# Substitutions at the interface between a nanobody and an L,D-transpeptidase domain protein

Target, an L,D-TPase catalytic domain-containing protein from Alphaproteobacteria: MVNLVLTSPTTLMFGTKEYPCATGLGGIKEAKVEGDKATPAGIFGLRYIFYRPDKVETAPSNRLSCRQLTKNDGWCDDPKDPRYNNHIRLPYHARHEKLWREEDDVYDIIVVTTHNSMPVIPNNGSAIFLHVARENYVPTEGCIALSKPDLLEILKGVVPSTQLIVPKL

Starting nanobody (VHH), numbered sequentially rather than by an antibody scheme: EVQLVESGGGLVQPGGSLRLSCAASGGIGSDDIMGWFRQAPGKEREFVAAIDWKDGPTAYADSVKGRFTISADNSKNTAYLQMNSLKPEDTAVYYCAKYNFRSHFDWGQGTLVTVSS

Folding the sequences together gives this model.
């Protein structure tokens, strides 16, 4: 029970256990491009976790680094910016997401992956996280989303060597 | 405020086809997603299909892939769900929704599809 494996656009395996999930509206693609709404195929690591301290009572993992979100945390998605696909502090001059969401709970827990990092390649996609699913597991903009209870359960079992495996589907 | 009105539901035999329509008042923006969902008696509402209004990427639930096709007519502000090879397990109230990745859903009232011999 070491790795996360996406076995269909709607099913994520952790070891022998299946979890319903949502993936990108654009399907699974090897050659993801910024804005294409696709979930990238590949093998990725799990880097660290952001969580809402007002909505998630304790750090989701004692094995991965956990950071409390603030209203000043953002994520740069501007392919022309030097901080593309990196955490940034608000206010910020380039195009970005705000990670503190008011309208929903999708970023109550954010697992940052190694997709398009070390090095970051402009326009190859940004902000590919594991996060909390919206109602009815509607397709995402490319992230893999699970219910909050399922994501919390998974995060109890992940370790720094855990991989997220997204086959071509 | 947008209103979504579904139509095209009805009774059909297994193996048959239906075409659902979802007409939106007030327009559909370039960032909007149009989706079809369904709820069978005693079950939770489930995702069926979605279409990105501007660029046309589509997604389907595994249970309907290859049988159902979502499409859009921008000039009529209407999304469609073509349902082929219908099975009794497709029996449900079908709901249209309009949303984007940053907003709450706007829901239609639903249209009943019954698949039985």

The site on the target consists mostly of loops. It combines nonpolar side chains (Leu25, Val138, Pro139) with charged ones (Lys37, Arg134, Glu135, Glu141), and the nanobody approaches it with all three CDRs and part of its framework. All structures are computed, and every statement about binding rests on a prediction for the interface, not on a measurement. Each variant is compared with the parent sequence, the best design up to that point. All substitutions are in the binder.

## CDR1 and the CDR3 flanks

The p.Ile33Val/p.His104Asn variant alters a CDR1 residue resting on target Leu25 and a CDR3 residue lying against target Glu103. Its predicted binding outperforms that of the starting design, and it becomes the parent sequence. Val33 keeps the Leu25 contact, while Asn104 only grazes target Glu103 and Arg134. Binder Pro57 replaces binder Asp52 against Leu25. These small changes do not clearly explain the gain.

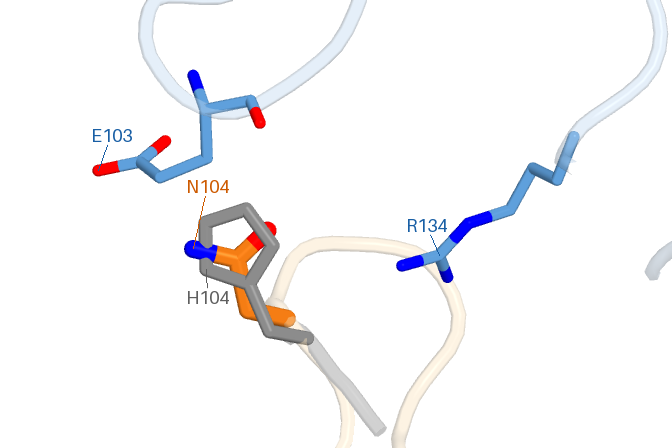
p.His104Asn beside target Glu103 and Arg134, with the old side chain gray, the new one orange and target residues blue. Dashes in these pictures mark polar contacts in a single prediction; the text counts only contacts that most of the models share.

In p.Ala50Ser/p.Tyr99Gln/p.Phe105Gly, the original CDR2 alanine skims target Leu25 and Pro139, and both CDR3 rings cover target Val138. Predicted binding goes down sharply. No reliable complex emerges, possibly because Val138 loses both aromatic partners at once.

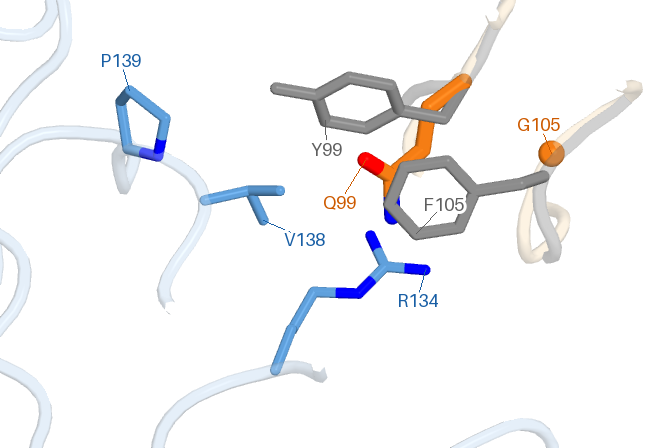
p.Tyr99Gln/p.Phe105Gly, laid onto the parent's pose, with target Arg134, Val138 and Pro139.

## The charged contacts of CDR2 and CDR3

The next model is p.Asp52Tyr/p.Arg102Lys, at residues that form salt bridges with target Lys37 and Glu141, respectively. It appears to impair predicted binding severely. The nanobody cannot be placed with confidence. Tyrosine lacks the negative charge, and lysine, though positive, lacks arginine's broad hydrogen-bonding group; either could matter.

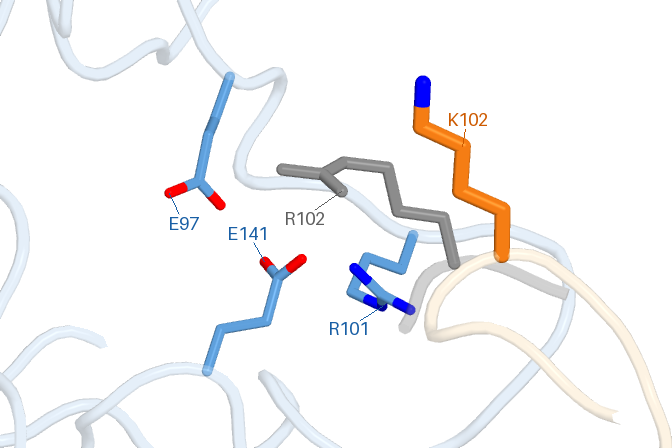
p.Arg102Lys with target Glu97, Arg101 and Glu141.

If p.Asp52Trp/p.Arg102Val is introduced at the same salt-bridging positions, the parent sequence is predicted to be much the better binder. The binding mode is again uncertain, and neither new side chain offers a charge to its partner.

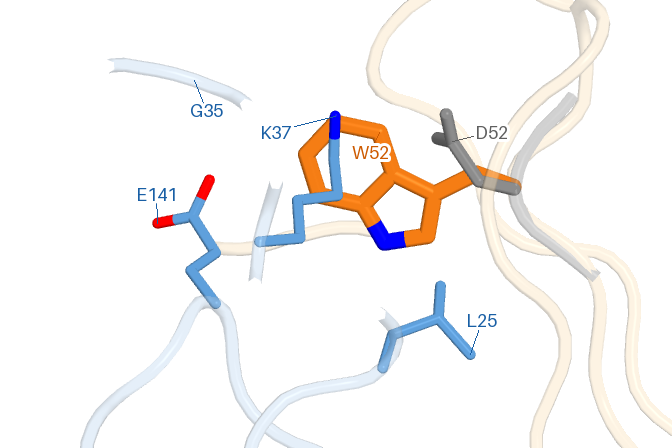
p.Asp52Trp, laid onto the parent's pose, with target Leu25, Gly35, Lys37 and Glu141.

The p.Ala50Val/p.Phe101Gln/p.Phe105Asp variant revisits Ala50, near target Leu25 and Pro139, and Phe105, on target Val138. It also replaces Phe101, which nestles against target Lys37, Thr140 and Glu141. Its modelled binding underperforms that of the parent sequence. The pose shifts: Val50 presses against Leu25 and Pro139, and Gln101 meets target Glu97 and Glu141. Asp105 pairs with target Arg134 but sits near the like charge of target Asp104. Binder Ser103 loses its backbone hydrogen bond to Arg134, and the new contacts seem not to repay such losses.

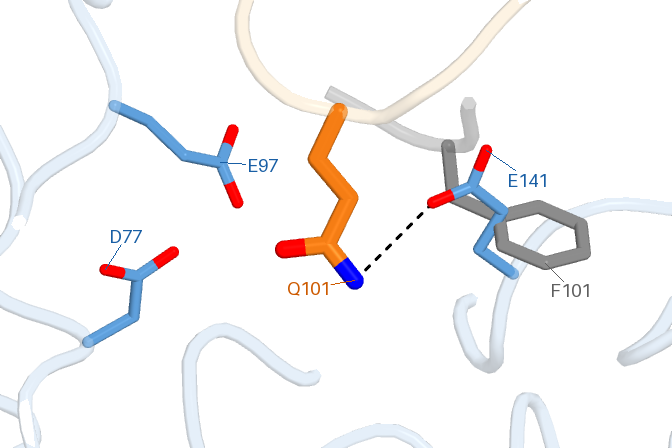
p.Phe101Gln, with the old binder laid onto the new pose, and target Asp77, Glu97 and Glu141.

For p.Arg102Pro/p.Phe105Tyr, which changes the partners of target Glu141 and Val138, computed binding drops steeply. No dependable pose is found. Proline removes the charge and constrains the backbone, though the added hydroxyl at position 105 may also contribute.

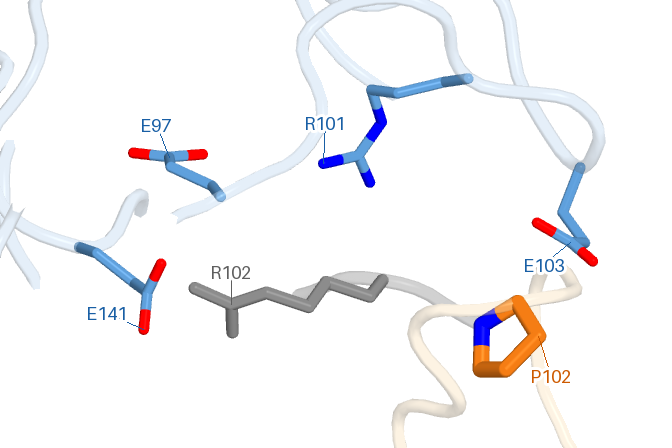
p.Arg102Pro, laid onto the parent's pose, with target Glu97, Arg101, Glu103 and Glu141.

Modelled next is p.Thr58Ser/p.Phe101His/p.Arg102Leu. Thr58 brushes target Leu25, Phe101 lies among target Lys37, Thr140 and Glu141, and Arg102 bridges to Glu141. The combination appears to weaken predicted binding greatly. The complex is poorly defined, perhaps because a more polar ring and a lost charge disturb neighboring contacts.

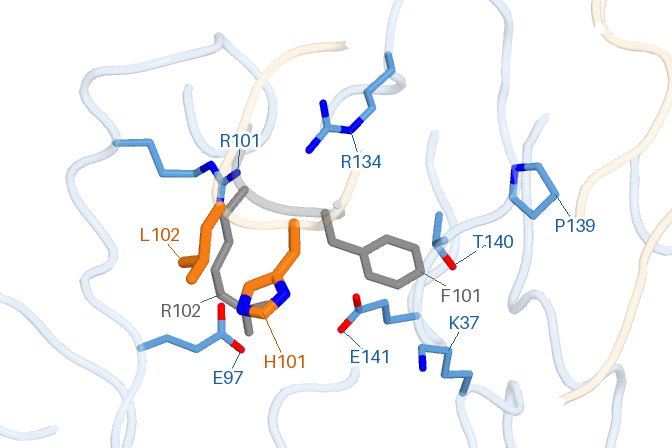
p.Phe101His/p.Arg102Leu with target Lys37, Glu97, Arg101, Arg134, Pro139, Thr140 and Glu141.

With p.Asp52Asn/p.Arg102His, again at the partners of target Lys37 and Glu141, the parent sequence is expected to bind far better. The variant has no convincing placement. Both replacements are polar but largely uncharged, suggesting that polarity alone is insufficient at one or both positions.

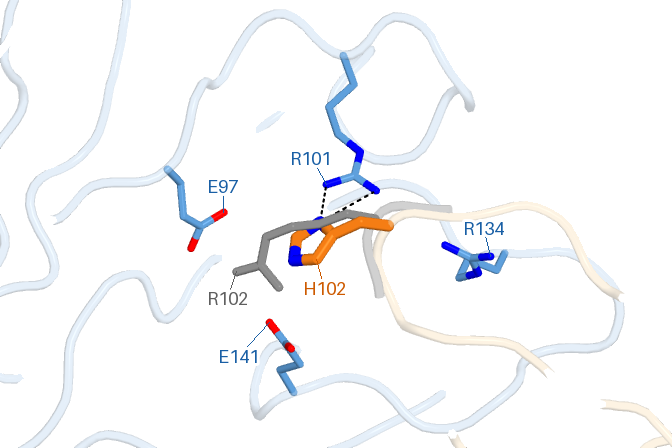
p.Arg102His with target Glu97, Arg101, Arg134 and Glu141.

## The faces toward target Leu25, Arg134 and Val138

The p.Pro57Ile/p.Asn100Thr/p.Phe105Pro variant changes a CDR2 contact with target Leu25, a residue with a backbone hydrogen bond to target Arg134, and a ring on target Val138. Its predicted binding far outperforms that of the parent sequence, which it replaces. Ile57 stays on Leu25, Thr100 only skirts Arg134, and Pro105 lies against target Glu135. Elsewhere in the binder, Asp55 gains a salt bridge to target Lys37, Asp52 returns to Leu25, and framework Arg45 reaches target Asn136. Moving a proline out of CDR2 and another into CDR3 may seat both loops better, but no single substitution can be credited.

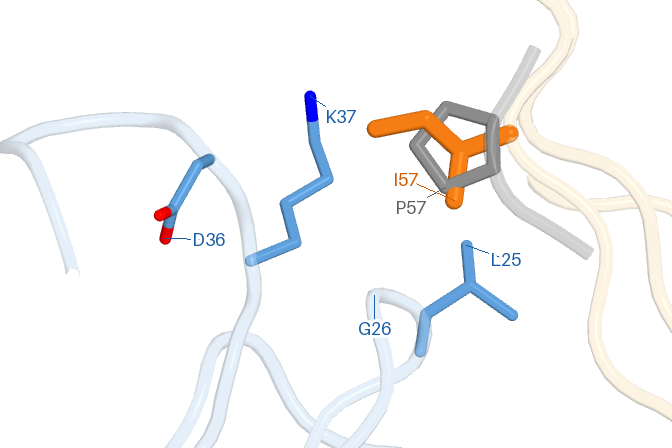
p.Pro57Ile with target Leu25, Gly26, Asp36 and Lys37.

In p.Asp52Thr/p.Asp55Ile/p.Tyr99His, both original aspartates pair with target Lys37, while Tyr99 covers target Val138 and hydrogen-bonds to the backbone of target Pro139. Predicted binding falls markedly. No trustworthy pose remains. Lys37 loses both acidic partners, and histidine is probably too short to reproduce tyrosine's bond.

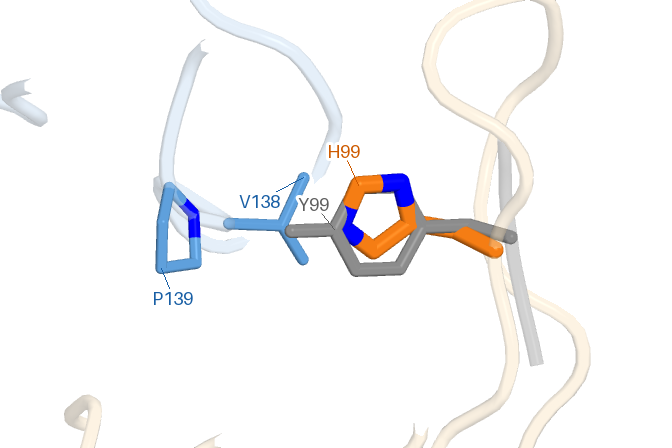
p.Tyr99His with target Val138 and Pro139.

The modelled pair p.Thr100Ile/p.Phe101Leu replaces a slight contact with target Arg134 and a ring now set among target Leu25, Lys37, Thr140 and Glu141. It appears to harm predicted binding badly. The nanobody's position is unresolved. Leucine may fill the space less well than a flat ring, although Ile100 could share responsibility.

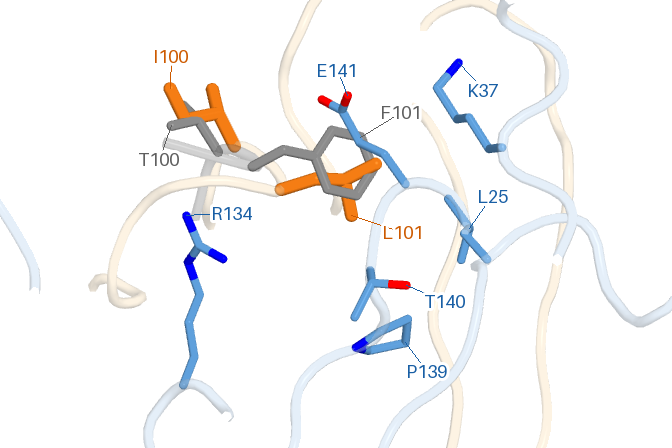
p.Thr100Ile/p.Phe101Leu with target Leu25, Lys37, Arg134, Pro139, Thr140 and Glu141.

Tyr99 contacts target Val138 and Pro139, and Ser103 bonds through its backbone to target Arg134. If p.Tyr99Phe/p.Ser103Asp is made, the parent sequence is predicted to be the stronger binder by a wide margin. Phe99 still touches Val138 and Pro139 but cannot form the hydroxyl's hydrogen bond. Asp103 keeps the backbone bond while bringing negative charge toward an acidic stretch of the target. Either change could account for the decline.

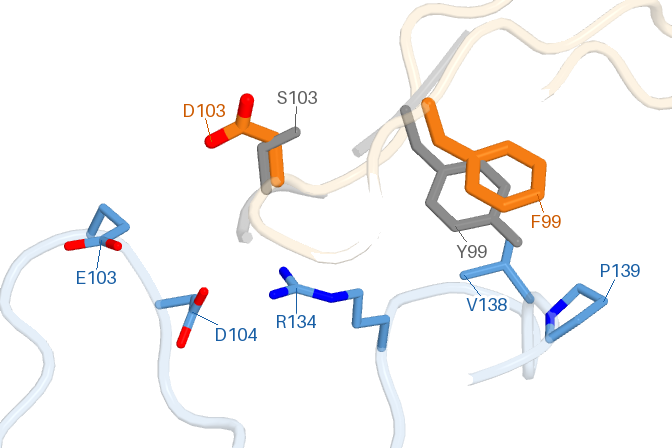
p.Tyr99Phe/p.Ser103Asp with target Glu103, Asp104, Arg134, Val138 and Pro139.

The p.Asp55Glu/p.Ile57Phe variant enlarges the CDR2 partners of target Lys37 and Leu25. Its computed binding falls well short of the parent's. Glu55 makes only a glancing contact with Lys37, whereas Phe57 spreads across target Leu25, Gly26, Asp36 and Lys37. The wider contact apparently does not offset the lost salt bridge, and the ring may itself crowd the lysine.

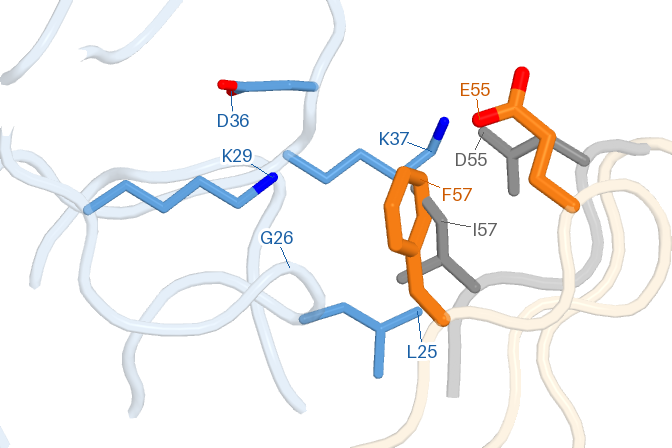
p.Asp55Glu/p.Ile57Phe with target Leu25, Gly26, Lys29, Asp36 and Lys37.

For p.Val33Ser/p.Tyr99Leu, which changes the residue on target Leu25 and the ring by target Val138 and Pro139, predicted binding goes down substantially. The model yields no assured arrangement. Serine offers little nonpolar surface, and leucine has neither ring nor hydroxyl, so both contacts plausibly suffer.

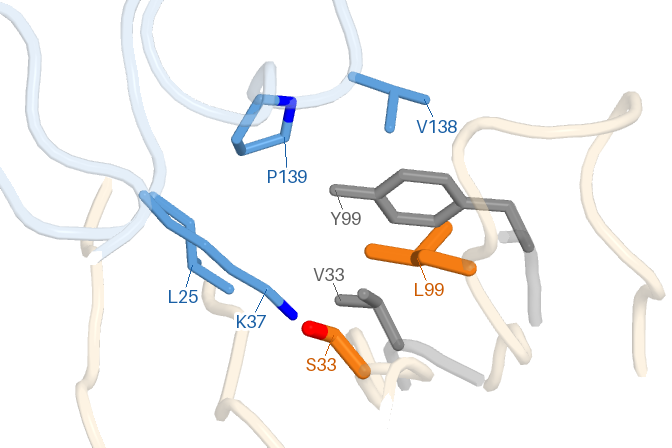
p.Val33Ser/p.Tyr99Leu with target Leu25, Lys37, Val138 and Pro139.

Another model, p.Tyr99Phe/p.Arg102Gly, alters the hydrogen-bond donor to target Pro139 and the arginine that pairs with target Glu141 near the like-charged target Arg101. It appears to impair predicted binding strongly. The pose is indeterminate. Any relief from repulsion seems outweighed by losing the hydroxyl and the salt bridge, or by a more flexible loop.

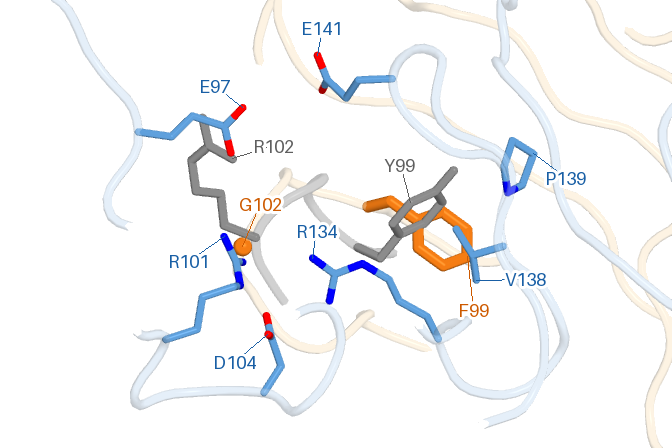
p.Tyr99Phe/p.Arg102Gly with target Glu97, Arg101, Asp104, Arg134, Val138, Pro139 and Glu141.

Asn104 lightly touches target Asp104, Arg134 and Glu135, while Tyr99 rests by target Val138 and Pro139. Should p.Tyr99Gly/p.Asn104Pro be introduced, the parent sequence is expected to bind much better. Gly99 has no persistent contact, and Pro104 merely grazes target Glu103 and Arg134. Binder Pro105 and Trp107 both lose target Glu135, suggesting that the disturbance spreads along the loop.

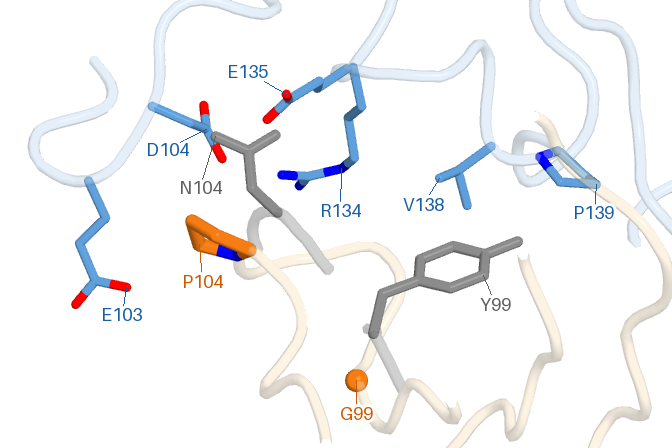
p.Tyr99Gly/p.Asn104Pro with target Glu103, Asp104, Arg134, Glu135, Val138 and Pro139.

The p.Val33Ile/p.Asp55Thr variant restores the starting residue against target Leu25 and replaces an acidic partner of target Lys37. Its predicted binding underperforms that of the parent sequence. Ile33 retains Leu25, but Thr55 makes no lasting contact, and binder Asp52 also parts from Lys37. Losing these salt bridges is the likelier cause, although the substitutions are not separated.

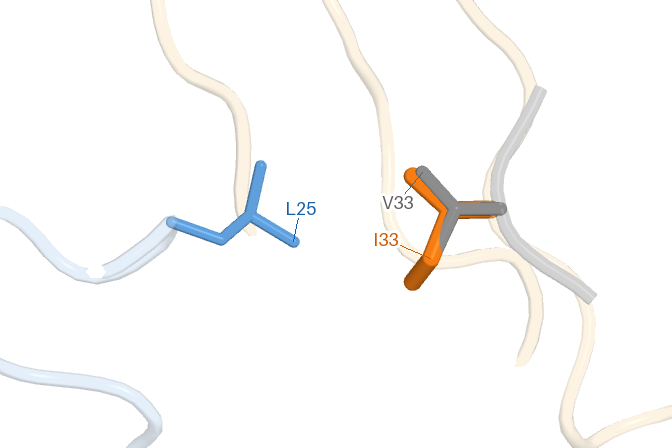
p.Val33Ile with target Leu25.

## The interface as a whole

The best design carries p.Ile33Val/p.Pro57Ile/p.Asn100Thr/p.His104Asn/p.Phe105Pro. It is predicted to bind far better than the starting nanobody, with moderate confidence in the modelled interface.

Final sequence: EVQLVESGGGLVQPGGSLRLSCAASGGIGSDDVMGWFRQAPGKEREFVAAIDWKDGITAYADSVKGRFTISADNSKNTAYLQMNSLKPEDTAVYYCAKYTFRSNPDWGQGTLVTVSS

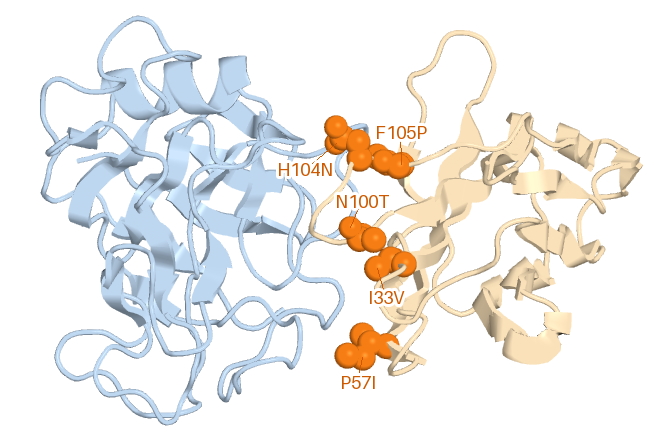
The final complex, with the target pale blue, the binder pale orange and side chains that differ from the start as orange spheres.

Because every variant combines substitutions, preferences at single positions are inferences. Around target Leu25, the predictions favor aliphatic side chains, as in binder Val33 and Ile57. Beside target Lys37 they favor short acidic ones, Asp52 and Asp55. In CDR3 they favor Tyr99, whose ring covers target Val138 while its hydroxyl reaches the Pro139 backbone, together with an aromatic Phe101 and an Arg102 paired with target Glu141.

The best model also keeps backbone bonds from binder residues 101 and 103 to target Arg134, with Pro105 against target Glu135. Framework Phe37, Arg45, Phe47 and Trp107 cover the target loop from Glu135 to Pro139. The predictions disfavor combinations that remove the CDR2 charges, enlarge positions 55 and 57 together, or replace Tyr99, Phe101 or Arg102, even with chemically similar residues.